Editing a nanobody against a DUF2283 protein

A glutamate lies on a strand of the target, beside an aspartate and among aromatic and aliphatic side chains. This site belongs to the DUF2283 domain-containing protein of Methanobacterium paludis, and the binder is a nanobody. All structures and binding changes here are computed, and none is measured.

Target sequence: MVLSMKKSNVELSFDMDYDYDYQNDSLFLYITDDYDYKRSLRLDNDLILDFDESNVPVAMEILHASKRFNTARLNLRKPLGLNMNIEIGKDYIRIKAAFNINIRNKPTPLELNAEGENSINLPSCATHFAAVA

Starting nanobody: QVQLVQSGGGLVQAGGSLRLSCAASVRISSLRSMGWYRQAPGKQRELVADIYGDEFAIYADSGKGRFTISRDNAKNTVYLQMNRLKPEDTAVYYCHAQRPGTLSDLAWGQGTQVTVSS

Numbering runs sequentially along each chain. The glutamate is target Glu61, initially met by binder Arg32 and Tyr52. Each candidate carries edits to the nanobody and is compared with the template, the best design so far.

Q: What comes of lysine in place of Ser33 (CDR1) and proline in place of Ser104 (CDR3)?

A: The pair is predicted to strengthen binding and enters the template. Neither serine made much contact. Lys33 forms a salt bridge with target Glu61, while Pro104 rests against target Asp19, Phe28 and Tyr30, though binder Leu103 leaves Phe28. Either charge pairing or ring packing could explain the gain.

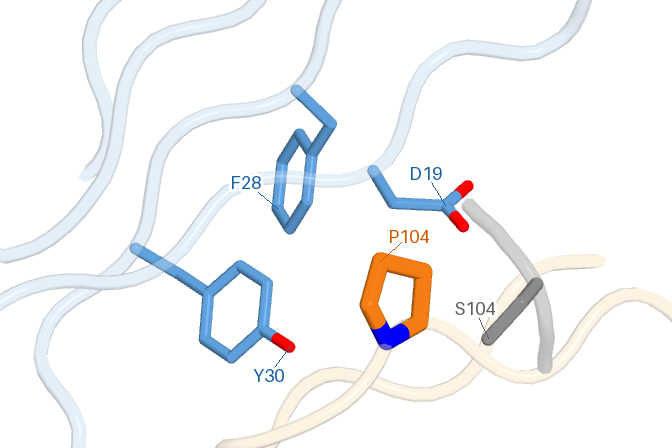
Proline in place of Ser104 near target Asp19, Phe28 and Tyr30, with the old side chain gray, the new orange and target residues blue. Only one of the repeated predictions is pictured each time, with dashes for its possible hydrogen bonds; the text follows the consensus of the predictions, so the two can differ.

Q: What about valine in place of Phe56 and threonine in place of Ala57 (CDR2), with proline in place of Gly101 (CDR3)?

A: Predicted affinity is essentially unchanged, so the template stays. Val56 only grazes target Ser40, Leu41, Arg42 and Ile48, which phenylalanine covered, and position 57 remains peripheral. Pro101 trades a backbone hydrogen bond to target Tyr35 for contact with Asp34. New hydrogen bonds from the framework may offset the losses.

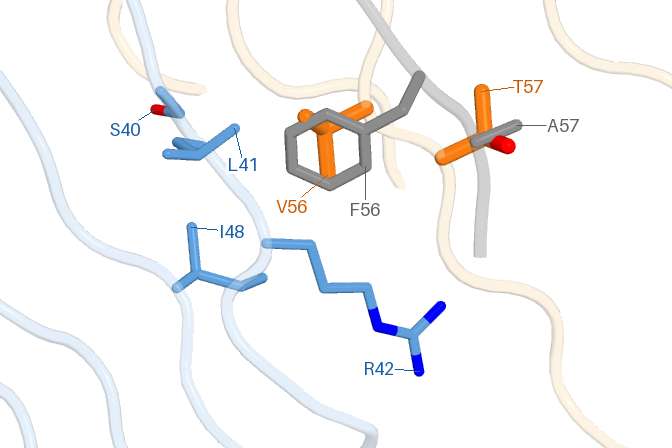
Valine in place of Phe56 and threonine in place of Ala57, near target Ser40, Leu41, Arg42 and Ile48.

Q: How do tyrosine in place of Glu55, glutamine in place of Ile58 (both CDR2) and leucine in place of Thr102 (CDR3) fare?

A: They are expected to reduce affinity. Tyr55 reaches target Arg39, and Gln58 exchanges packing on target Arg42 and Ile48 for a hydrogen bond to Arg42 and contact with Leu63. Leu102 still touches target Tyr30 but loses threonine's backbone hydrogen bond there and its contacts with Thr32 and Asp33, a possible cost.

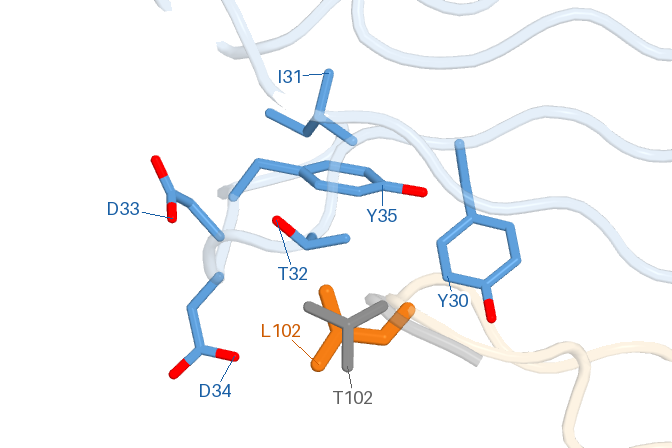
Leucine in place of Thr102, near target Tyr30, Thr32 and Asp33.

Q: Suppose we put glutamate in place of Tyr52 (CDR2), phenylalanine in place of Leu103 and leucine in place of Pro104 (CDR3)?

A: Binding is predicted to weaken sharply. No reliable pose emerges, so the new contacts are unknown. Glutamate could repel target Glu61, tyrosine's hydrogen-bond partner, and the larger CDR3 residues could crowd target Tyr30.

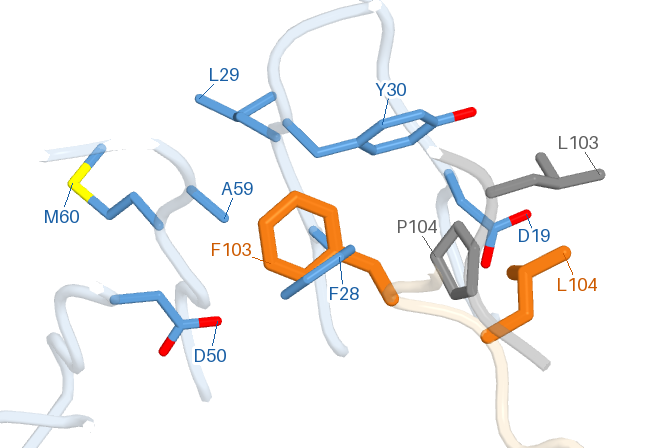
Leucine in place of Pro104 and phenylalanine in place of Leu103, overlaid on the template's pose near target Asp19, Phe28 and Tyr30.

Q: What does histidine in place of Arg32 (CDR1) do?

A: This edit is expected to reduce affinity. Arginine lies against target Phe28 and Tyr37 and forms salt bridges with Asp50 and Glu61. Histidine keeps Phe28 and hydrogen-bonds to Asp50 but loses the bridges, probably because it is shorter and mostly uncharged.

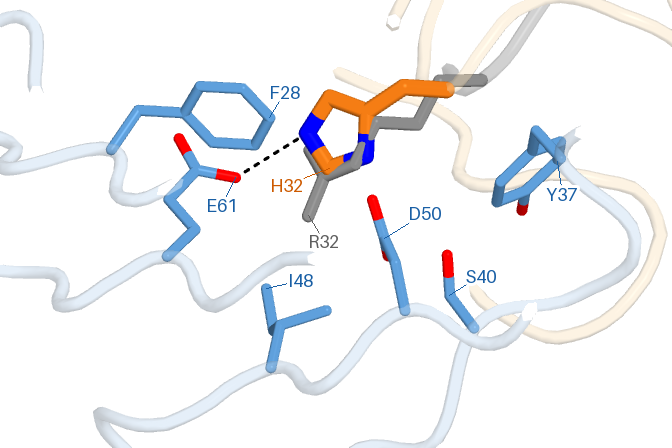
Histidine in place of Arg32, near target Phe28, Tyr37, Asp50 and Glu61.

Q: And serine in place of Phe56?

A: Serine is predicted to strengthen binding and joins the template. Of phenylalanine's partners, it keeps only target Arg42. In the framework, binder Tyr37 now hydrogen-bonds to target Asn24, binder Leu47 leans on it, and binder Arg45 makes a backbone hydrogen bond with target Gln23. Shedding the ring may let the nanobody settle differently.

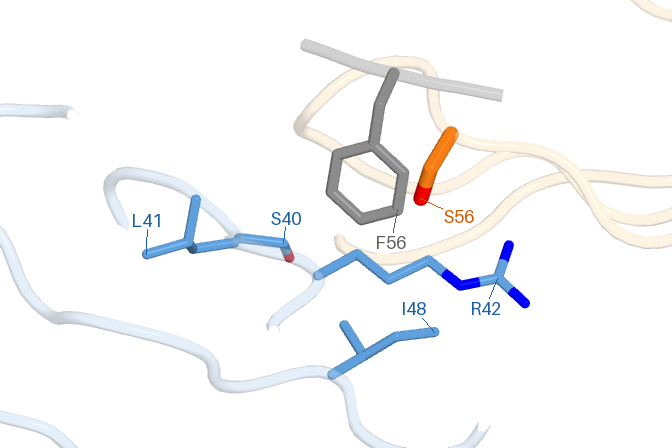
Serine in place of Phe56, near target Ser40, Leu41, Arg42 and Ile48.

Q: What follows from arginine in place of Gly53 (CDR2)?

A: It is expected to reduce affinity greatly. Glycine made little contact, whereas Arg53 meets target Tyr37 and pairs with target Asp50, both formerly partners of binder Arg32. The pose shifts, binder Arg32 and Lys33 pair with target Asp19 and Asp21, and binder Asp50 comes near the like-charged Asp21. The added arginine seems to displace a better arrangement.

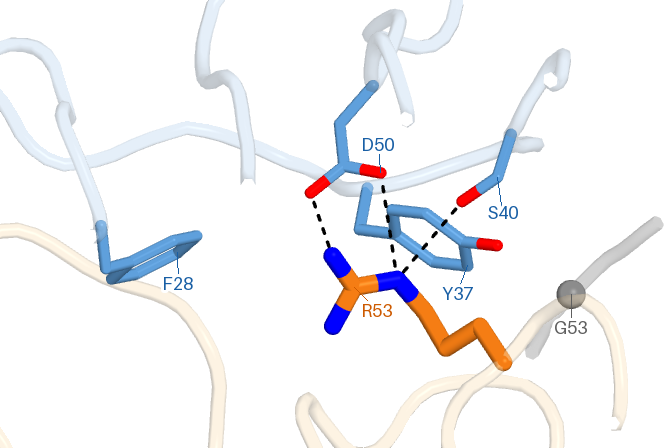
Arginine in place of Gly53, near target Tyr37 and Asp50.

Q: How about arginine in place of Tyr52?

A: This is predicted to weaken binding severely. Arginine retains target Ile48 and replaces tyrosine's packing and hydrogen bond at target Glu61 with a salt bridge. With binder Arg32 and Lys33 already there, more positive charge may be a poor exchange for the ring.

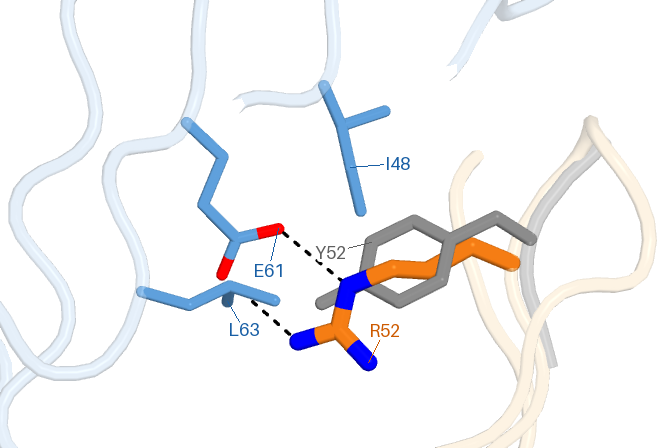
Arginine in place of Tyr52, near target Ile48, Glu61 and Leu63.

Q: What happens with tryptophan in place of Ser56, methionine in place of Pro100 (CDR3) and tryptophan in place of Gly101?

A: Together they are expected to reduce affinity substantially. Trp56 adds contact with target Ile48, but Met100 loses target Tyr37, and Trp101 abandons the backbone hydrogen bond to target Tyr35 for Phe28 and Tyr30. The pose moves, perhaps to accommodate the bulk.

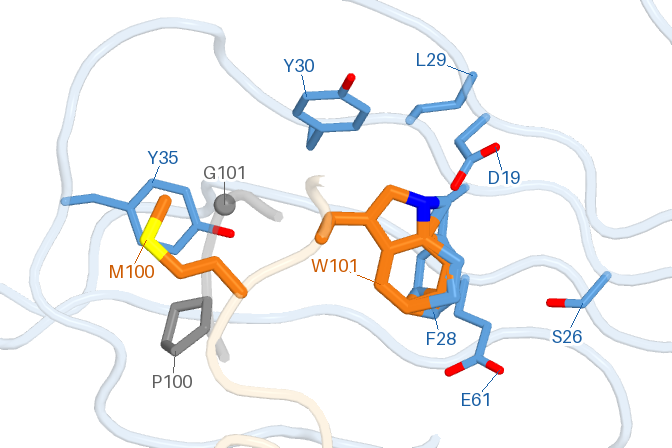
Tryptophan in place of Gly101 and methionine in place of Pro100, near target Phe28, Tyr30 and Tyr35.

Q: What of phenylalanine in place of Tyr52 and asparagine in place of Asp54 (CDR2)?

A: The pair is predicted to weaken binding markedly. Lacking a hydroxyl, Phe52 keeps target Ile48 but loses Glu61. Asn54 loses aspartate's hydrogen bond to the backbone of target Arg42 and only brushes Ser40 and Leu41. Either polar loss could matter.

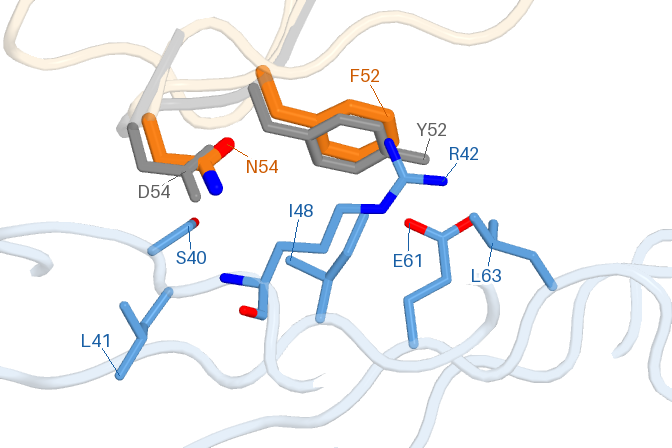
Phenylalanine in place of Tyr52 and asparagine in place of Asp54, near target Ser40, Arg42, Ile48 and Glu61.

Q: How does the design respond to tryptophan in place of Ser30 (CDR1), isoleucine in place of Ser56 and serine in place of Gly101?

A: Little change in affinity is expected, and the template stands. Trp30 stays peripheral, and Ser101 loses glycine's hydrogen bond to target Tyr35. Ile56 spreads across target Ser40, Leu41, Arg42 and Ile48, perhaps compensating as binder Asp54 and Ala57 lose their hydrogen bonds to Arg42.

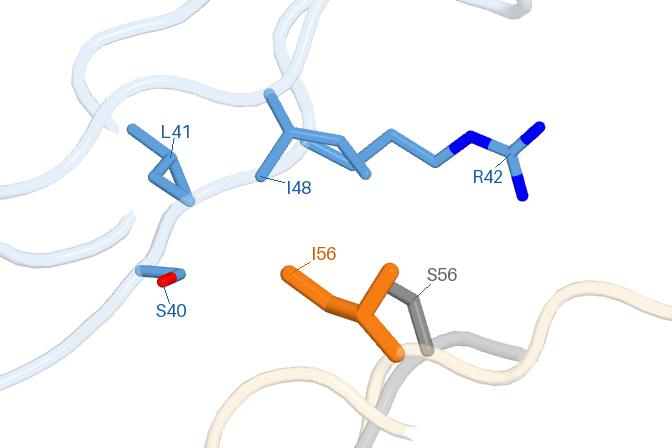
Isoleucine in place of Ser56, near target Ser40, Leu41, Arg42 and Ile48.

Q: What do threonine in place of Ala57, valine in place of Ile58 and proline in place of Gly101 bring?

A: They are expected to enhance affinity, and all enter the template. Thr57 keeps the backbone hydrogen bond to target Arg42, Val58 draws back from target Leu63, and Pro101 gives up the bond to target Tyr35. These contacts do not explain the gain, but binder Leu103 now meets target Phe28 and Tyr35, so proline may shape CDR3 usefully in this setting.

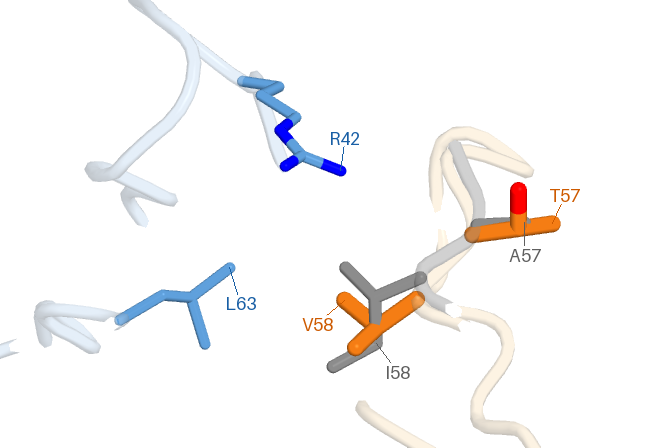
Valine in place of Ile58 and threonine in place of Ala57, near target Arg42 and Leu63.

Q: What about phenylalanine in place of Asp54, glutamate in place of Ser56 and aspartate in place of Thr57?

A: These are predicted to weaken binding greatly. Phe54 lies against target Arg39 and Ser40, but its side chain cannot hydrogen-bond to the Arg42 backbone. Neither new acid pairs with target Arg42, and the packing and hydrogen bond that serine and threonine made there fade.

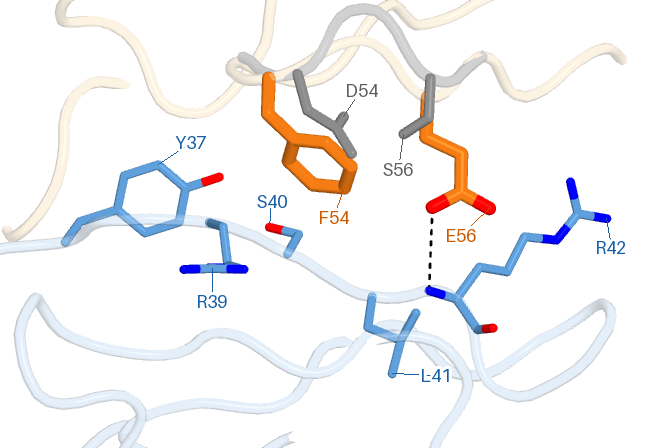
Phenylalanine in place of Asp54 and glutamate in place of Ser56, near target Arg39, Ser40 and Arg42.

Q: And glycine in place of Asp54, phenylalanine in place of Ser56 and glycine in place of Pro104?

A: The combination is expected to reduce affinity steeply. Phe56 regains its broad contact, but Gly54 loses the hydrogen bond to target Arg42, and Gly104 lets go of target Asp19 and Tyr30. Glycines may also loosen both loops.

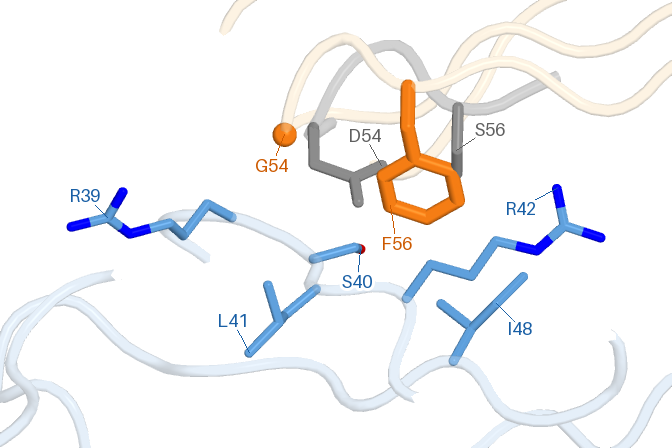
Phenylalanine in place of Ser56 and glycine in place of Asp54, near target Ser40, Leu41, Arg42 and Ile48.

Q: What results from isoleucine in place of Ser56 and alanine in place of Pro100?

A: Binding is predicted to weaken considerably. Ile56 extends onto target Ser40 and Leu41, while binder Asp54 loses its hydrogen bond to Arg42. Ala100 keeps proline's partners, target Tyr35 and Tyr37. Since Ile56 was tolerated in an earlier combination, lost proline rigidity is a suspect, though untested alone.

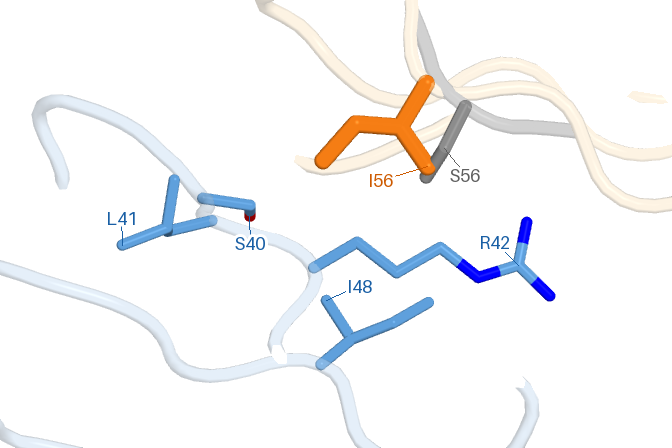
Isoleucine in place of Ser56, near target Ser40, Leu41 and Arg42.

The best design overall carries Lys33, Ser56, Thr57, Val58, Pro101 and Pro104. It is predicted to bind far more strongly than the start, with a confidently modelled interface.

Final nanobody: QVQLVQSGGGLVQAGGSLRLSCAASVRISSLRKMGWYRQAPGKQRELVADIYGDESTVYADSGKGRFTISRDNAKNTVYLQMNRLKPEDTAVYYCHAQRPPTLPDLAWGQGTQVTVSS

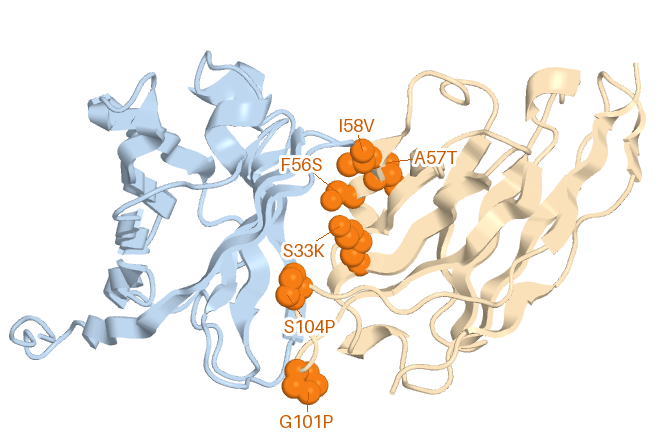
The final complex, with the target pale blue, the binder pale orange and side chains that differ from the start as orange spheres.

The predictions favor long, positive side chains at binder positions 32 and 33, facing target Asp50 and Glu61, and tyrosine at 52 to touch Ile48 while hydrogen-bonding to Glu61. Along target Ser40 to Arg42, they favor binder Asp54, a small serine at 56 and a backbone hydrogen bond from 57. The target's aromatic patch of Phe28, Tyr30, Tyr35 and Tyr37 appears to suit binder Pro100, Leu103 and Pro104, although these were only edited in combinations, and the framework adds contacts at target Gln23 and Asn24. They disfavor arginine at 52 or 53 and, less certainly, bulkier CDR3 residues or replacement of Asp54.